Mutating a nanobody against CutA

The target is the bacterial divalent-cation tolerance protein CutA: MILVATTTPDRATADAIAAALVEQRLAACVQISGPITSVYRWEGAVETGQEWLCTAKTTAERWLEVERLVTELHPYETPELIATPITHASPVYAEWLREQVAESAGRSR

The starting binder is a nanobody, numbered sequentially along its chain: QVQLVESGGGLVQVGGSLRLSCVVSGSVSNMLIMGWYRQAPGKRREMVADIYAKGLTFYAGSVKGRFTISRDNAKKTSYLQMNNVKPEDTGVYYCRLISDSDYWGQGTQVTVSS

The two are predicted to dock like this:
């Protein structure tokens, strides 16, 4: 299981990513946090900006599909889109998570 | 004020083709996802197809290979090309737009007859 993080420049984009990931069964749930302050270097300058953080819970098997969907909706050419392993989860939650993203649903590309 | 207007519905014979259109009027900042949903009598509304701003598409398994979603961003329009239609495709077809908010059209009836 993995936690996927991405940051967006506006709340509407975060909302769209979160809804799309859950509706397409690519994530079991997504939390939206924000506004957050981001500090980063871009084109030689240190910038400070307001962003929204999406944290999606899913399986490693879904990573490539999550990446494709987020990249389609994200306005940046180089968006923050990273995954970290979930090393521990309660058995009940882990079972629920896997059920939400199971490929037995009748959706396809 | 944002409005979604579906057109192109009607009666079609089994195995035939029909093209639905959805025009978005009003000012929207981002047309992130355009979609088509359908509802048969006594059943829940179900997703048929989605198309994302950069062209990624998703289809319900029941329509894959028969239906094609497309969009024309300049005309603020999405299309659903329905080929080889089946009786199960009968229902009210709704267009959806995800932008600053979640918008729905009023629906257009598609009836597949033998």
């Amino acid at each position: 299981m993995i936690l996927v993080a991405t940051t967006t420049p506006d709340r509407a984009t975060a909302d769209a990513i979160a809804a799309a990931l859950v509706e397409q069964r690519l994530a079991a749930c997504v939390q939206i946090s924000g506004p957050i302050t981001s500090v980063y270097r871009w084109e030689g300058a240190v910038e400070t900006g307001q962003e929204w953080l999406c944290t999606a819970k899913t399986t490693a098997e879904r990573w490539l599909e999550v990446e494709r969907l987020v990249t389609e909706l994200h306005p940046y050419e180089t968006p923050e889109l990273i995954a970290t392993p979930i090393t521990h989860a309660s058995p009940v939650y882990a079972e629920w998570l896997r059920e939400q993203v199971a490929e037995s649903a009748g959706r396809s590309r | 004020q944002v409005q979604l207007v579906e057109s192109g519905g009607g009666l079609v014979q089994v195995g035939g083709s029909l093209r639905l259109s959805c025009v978005v009027s009003g000012s929207v900042s981002n047309m992130l996802i355009m979609g088509w949903y359908r509802q048969a009598p006594g059943k829940r509304r179900e997703m048929v197809a989605d198309i994302y701003a950069k062209g990624l598409t998703f289809y319900a398994g029941s329509v894959k290979g028969r239906f094609t979603i497309s969009r024309d961003n300049a005309k603020k329009t999405s299309y659903l090309q329905m080929n080889n239609v089946k009786p199960e495709d009968t229902g009210v077809y709704y267009c959806r737009l995800i932008s600053d908010s979640d918008y729905w059209g009023q629906g257009t009836q598609v009836t597949v007859s033998s």

All structures and binding outcomes here are computed predictions, with no affinity measurements behind them.

What does F58Y, in the binder's CDR2, do to the starting design? The variant is expected to be a stronger binder. With F58, the model cannot place the nanobody reliably, whereas Y58 rests against the target's Q24 and L69. Tyrosine keeps the aromatic ring and adds a hydroxyl, which plausibly suits a patch that pairs a polar amide with a hydrophobic leucine. This variant becomes the parent, the design on which further mutations are made.

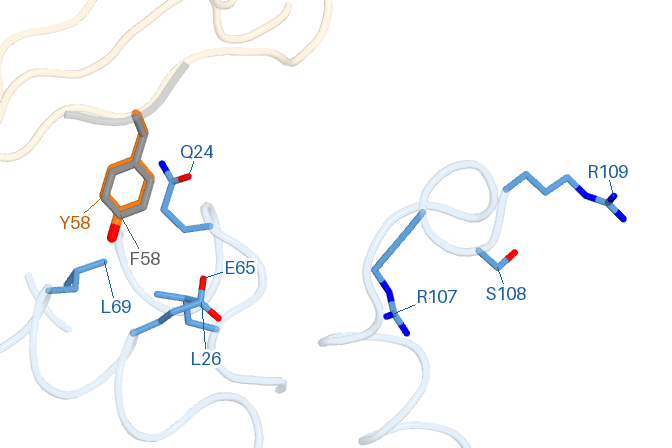
F58Y with the old side chain in gray, the new one in orange and target residues, including Q24, L69 and R109, in blue. Each close-up shows one of several predicted models, with close polar atoms joined by dashes; the discussion ignores those that don't recur across predictions.

How does arginine fare at the same position? Y58R is much less likely to bind, by the model. The parent's ring lies against Q24 and L69 of CutA, but the variant has no dependable pose. A flexible, charged chain is probably a poor substitute for a flat ring beside a leucine. Y58 stays.

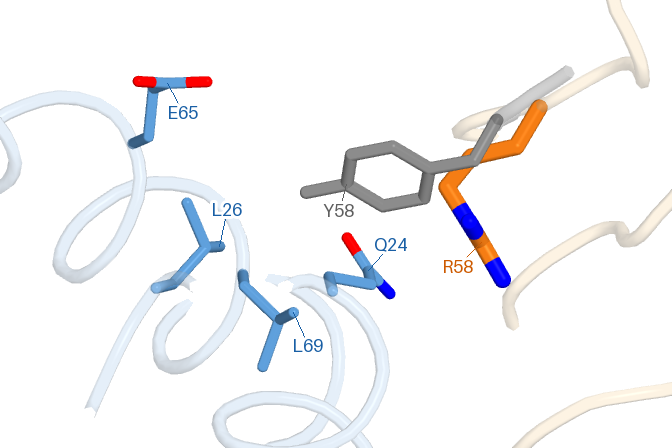
Y58R beside the target's Q24, L26, E65 and L69.

What happens with Y52A, also in CDR2? This variant is expected to be a far weaker binder. Y52 nestles among the target's A20, L69, E72 and L73, spanning helices from separate stretches of the chain. Alanine removes the whole ring, and the model no longer settles on a complex. The likely cause is that a largely hydrophobic patch is left uncovered, so the parent keeps its tyrosine.

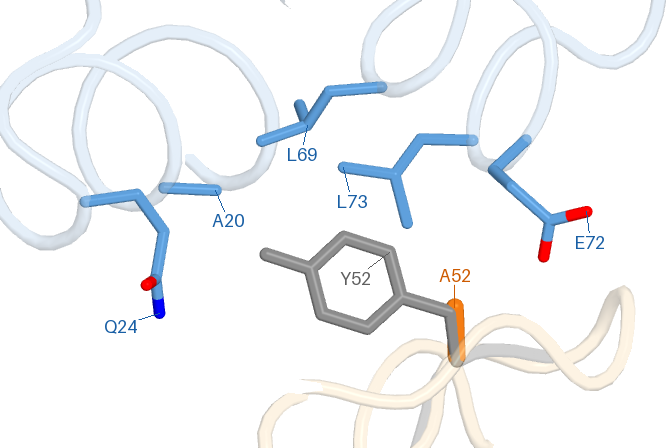
Y52A laid onto the parent's pose, with the target's A20, Q24, L69, E72 and L73.

And L56N, further along that loop? By the model, binding becomes much less likely. L56 lies against the target's R68 and E72, and its backbone hydrogen-bonds to E72; with asparagine, the placement of the nanobody turns uncertain. Although both target residues are charged, their side chains have hydrocarbon stems, which leucine probably covers better than a polar amide can. The mutation is dropped.

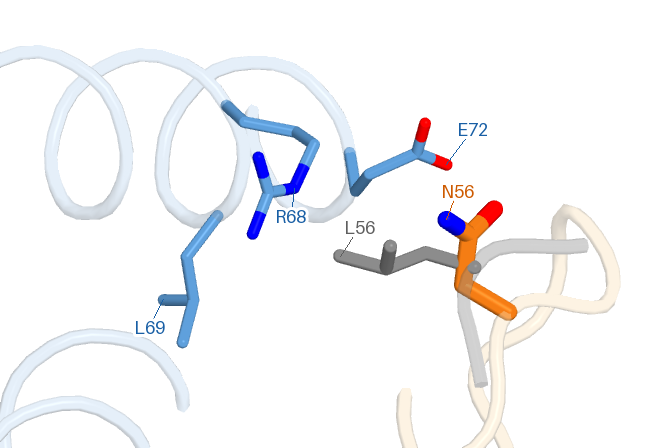
L56N near the target's R68, L69 and E72.

Moving to CDR3, what comes of I98M? The model makes this variant more likely to bind. I98 only grazes the target's A16, while the longer, unbranched methionine settles onto both A16 and A19. Alanines leave a shallow, nonpolar face on a helix, and a flexible side chain may follow it more closely.

Other contacts shift too. The binder's Y59 and G61 gain backbone-to-backbone hydrogen bonds with S108 and G106 in CutA's C-terminal tail. Less favorably, the binder's D50 now sits near the target's E23, another negative charge. M98 joins the parent.

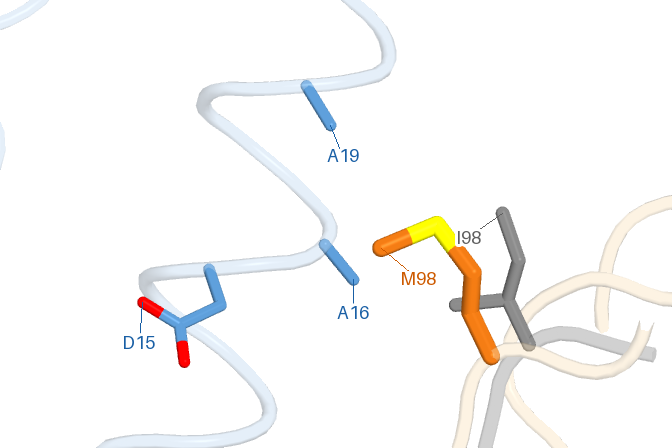
I98M alongside the target's D15, A16 and A19.

What about L32T in CDR1? A much weaker binder is expected. L32 presses against the target's A16, and the threonine variant cannot be positioned with any certainty. Shorter and more polar, threonine presumably fails to cover the same alanine face that M98 uses. Leucine remains.

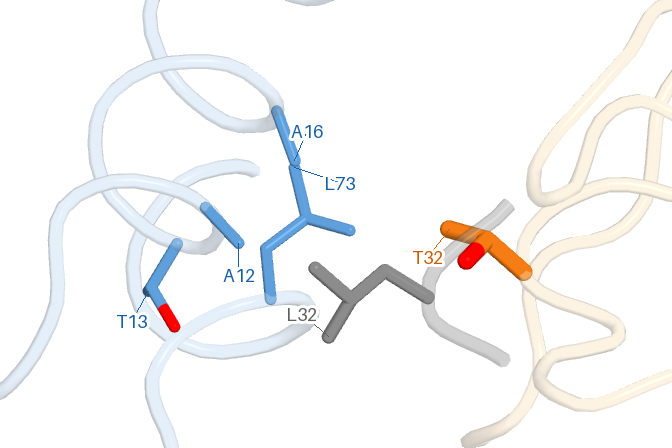
L32T with the target's A12, T13, A16 and L73.

How does the design respond to N30R, in the same loop? It is expected to be a stronger binder. N30 has no lasting contact with CutA, but arginine reaches far enough to hydrogen-bond to the backbone of the target's L73 and lean on P75. L73 ends a helix, where backbone carbonyls are often free to accept hydrogen bonds, a natural setting for arginine's positively charged tip. R30 is carried forward.

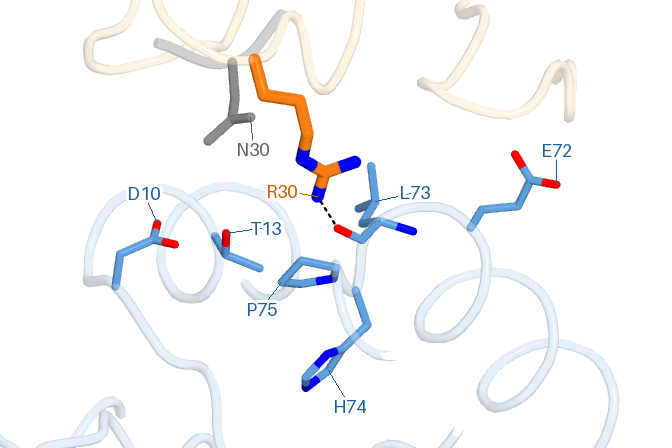
N30R near the target's T13, L73, H74 and P75.

Back in CDR2, what is the effect of A53I? The variant is more likely to bind, by the model. A53 brushes the target's E72, and isoleucine brushes L73 as well, though both contacts are light. Elsewhere, the binder's framework residue K64 comes to rest on S108. The extra nonpolar bulk may help near L73 or steady the loop, but such small changes do not clearly explain the gain. I53 enters the parent.

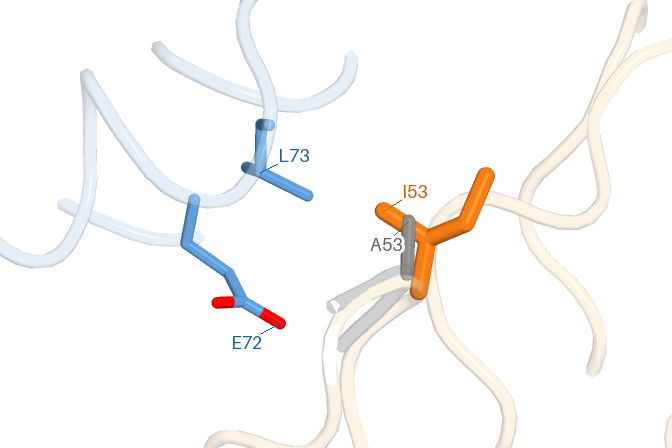
A53I next to the target's E72 and L73.

Returning to position 30, how does R30L compare? It is expected to be a weaker binder. In the current parent, R30 hydrogen-bonds to the target's T13 as well as the L73 backbone, and still lies against P75. Leucine holds none of these contacts. It is shorter and its side chain cannot donate a hydrogen bond, which probably accounts for the loss. Arginine stays.

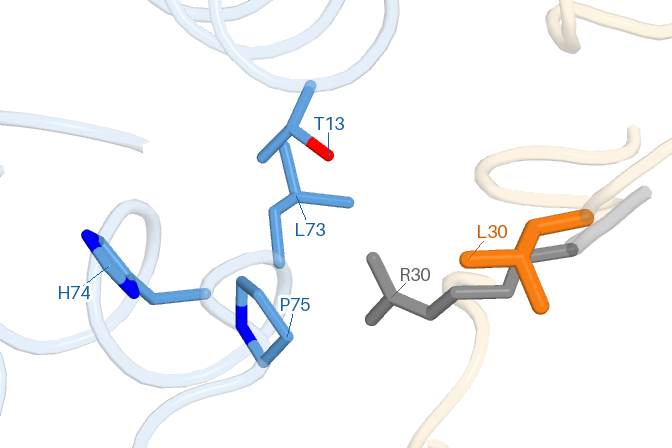
R30L with the target's T13, L73, H74 and P75.

Does S99A, in CDR3, make a difference? The predicted binding is about the same. Serine and alanine each just skim the target's A12, so the hydroxyl appears to contribute little at this edge of the interface. The parent keeps S99.

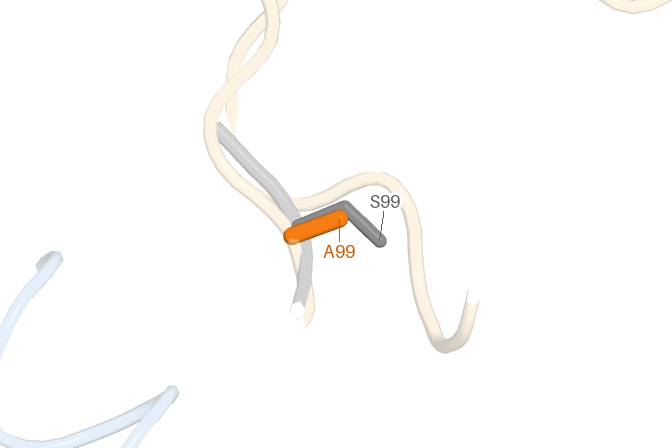
S99A, with no target residue close enough to be drawn.

What follows from S101G, further along CDR3? The variant is about as likely to bind as the parent, by the model. Neither serine nor glycine makes a persistent contact with CutA, and any flexibility that glycine adds has no evident effect. The mutation is not kept.

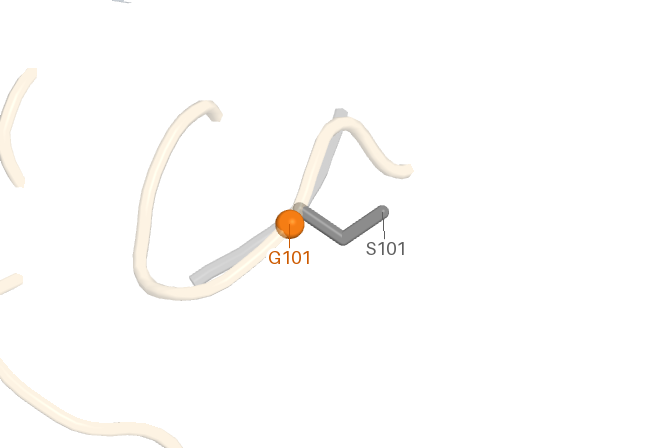
S101G, with no target residue near enough to show.

And a glycine in CDR1, with S29G? Expected binding hardly changes. Although it neighbors R30, position 29 does not engage the target consistently with either residue, so there is seemingly little to lose with the side chain. S29 is retained.

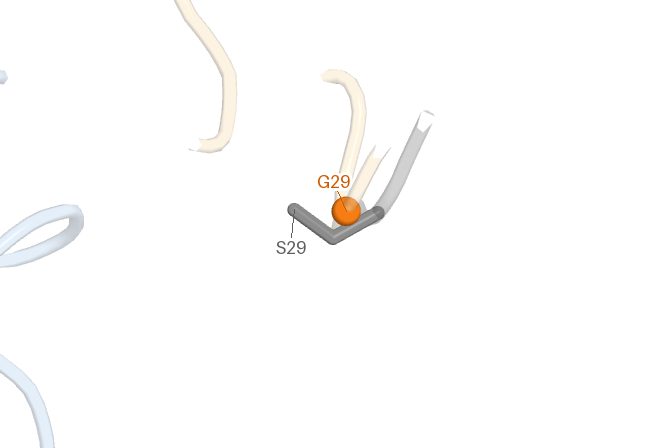
S29G, with no target residue within drawing range.

What does histidine do at position 30? R30H is less likely to bind, by the model. The hydrogen bonds to the target's T13 and L73 disappear, along with the contact with P75. Histidine can donate a hydrogen bond, but it is shorter than arginine and usually uncharged. Since asparagine and leucine also fail to hold on here, reach, perhaps together with charge, looks more important than polarity alone. The parent keeps R30.

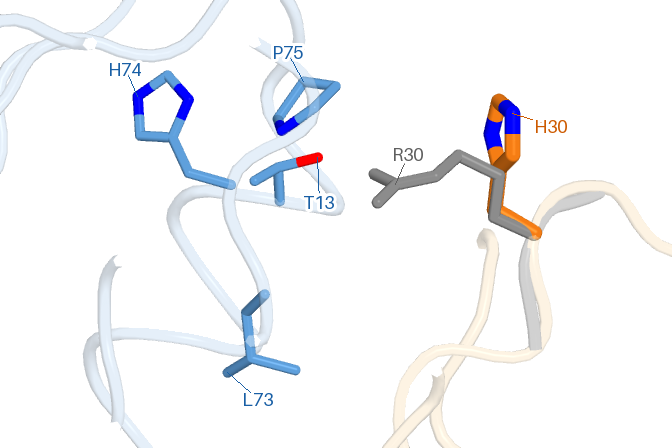
R30H near the target's T13, L73, H74 and P75.

How does Y59M, in CDR2, turn out? It is expected to bind about as well as the parent. Y59 makes a backbone-to-backbone hydrogen bond with the target's S108, which methionine trades for glancing contacts with R107, S108 and R109. That particular bond therefore seems dispensable, or else the new contacts make up for it. Y59 stays.

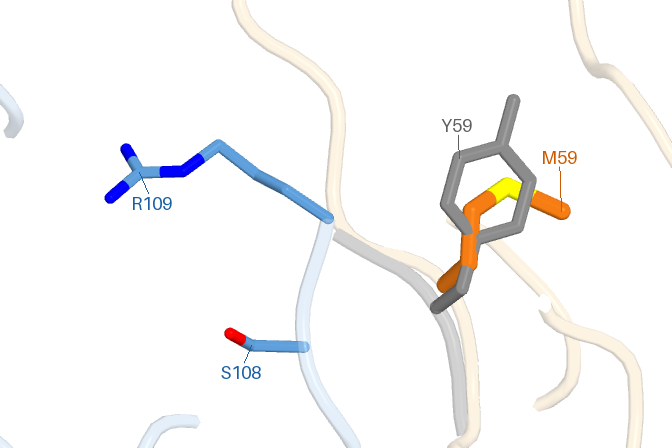
Y59M beside the target's S108 and R109.

What if CDR3 takes a positive charge, with M98R? The model finds binding about equally likely. Arginine keeps methionine's contact with the target's A16, presumably through its hydrocarbon stem, but gives up A19. Meanwhile the binder's L32 gains contact with L73, its Y37 loses a hydrogen bond to E23, and its D50 is no longer close to E23's like charge. These gains and losses may roughly cancel. Methionine remains in the parent.

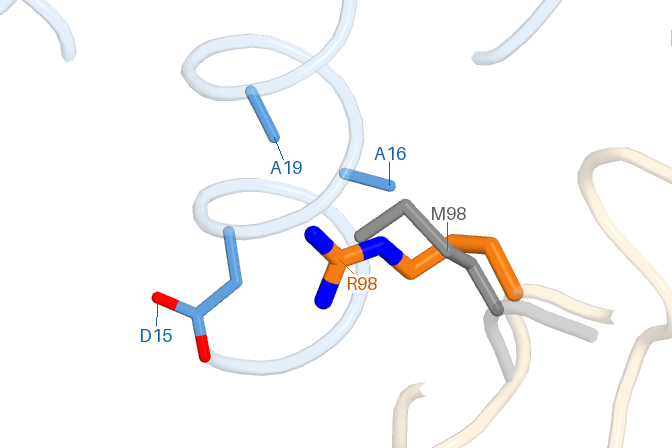
M98R alongside the target's D15, A16 and A19.

What does leucine do at position 59? Y59L leaves the expected binding essentially unchanged. Like tyrosine, leucine hydrogen-bonds through its backbone to the backbone of the target's S108, an interaction that needs no aromatic ring. With methionine also tolerated, the choice among these large side chains seems to matter little. The mutation is not adopted.

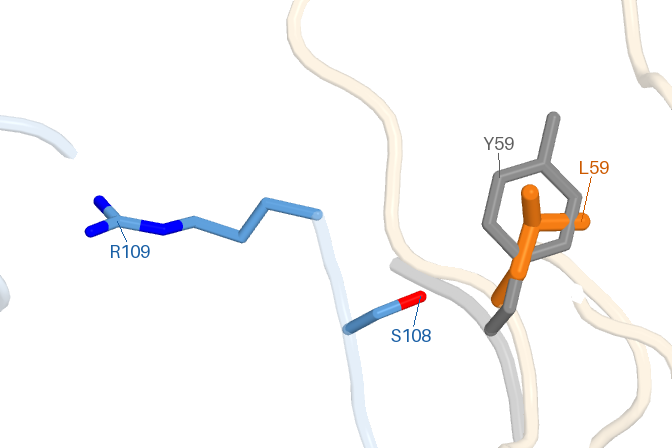
Y59L beside the target's S108 and R109.

The best design overall carries F58Y, I98M, N30R and A53I. It is expected to be a far stronger binder than the starting nanobody, and the model is confident of its interface. Its sequence is: QVQLVESGGGLVQVGGSLRLSCVVSGSVSRMLIMGWYRQAPGKRREMVADIYIKGLTYYAGSVKGRFTISRDNAKKTSYLQMNNVKPEDTGVYYCRLMSDSDYWGQGTQVTVSS

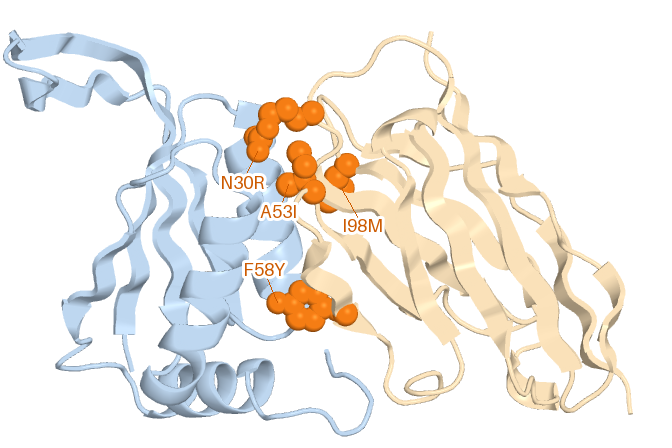
The final complex, with CutA in pale blue, the binder in pale orange and the side chains that differ from the start as orange spheres.

So what does CutA want from a binder? The predictions favor aromatic and hydrophobic side chains across its helices, with CDR2 at the center. The binder's Y52 covers the target's A20, L69, E72 and L73, Y58 meets Q24, L69 and R109, and L56 lies along R68, E72 and R109. Isoleucine is preferred to alanine at 53. On the target's A16 face, the model favors leucine at binder position 32 and a long, flexible side chain at 98, where methionine and arginine do about equally well.

Polar contacts surround this packing. Arginine is favored at binder position 30, reaching the target's T13 and the L73 backbone. The backbone of binder residues 54 to 56 hydrogen-bonds to E72, while Y37 and R96 engage E23 through a hydrogen bond and a salt bridge. Those contacts with E72 and E23 appear in the final model, but their individual worth is untested, as is the cost of having the binder's D50 near E23.

The predictions weigh most heavily against removing the ring at 52, putting arginine at 58, or swapping the leucines at 32 and 56 for small polar residues. They also disfavor shorter side chains at 30. Binder positions 29, 59, 99 and 101 tolerate the substitutions tried, with no clear predicted gain from any of them.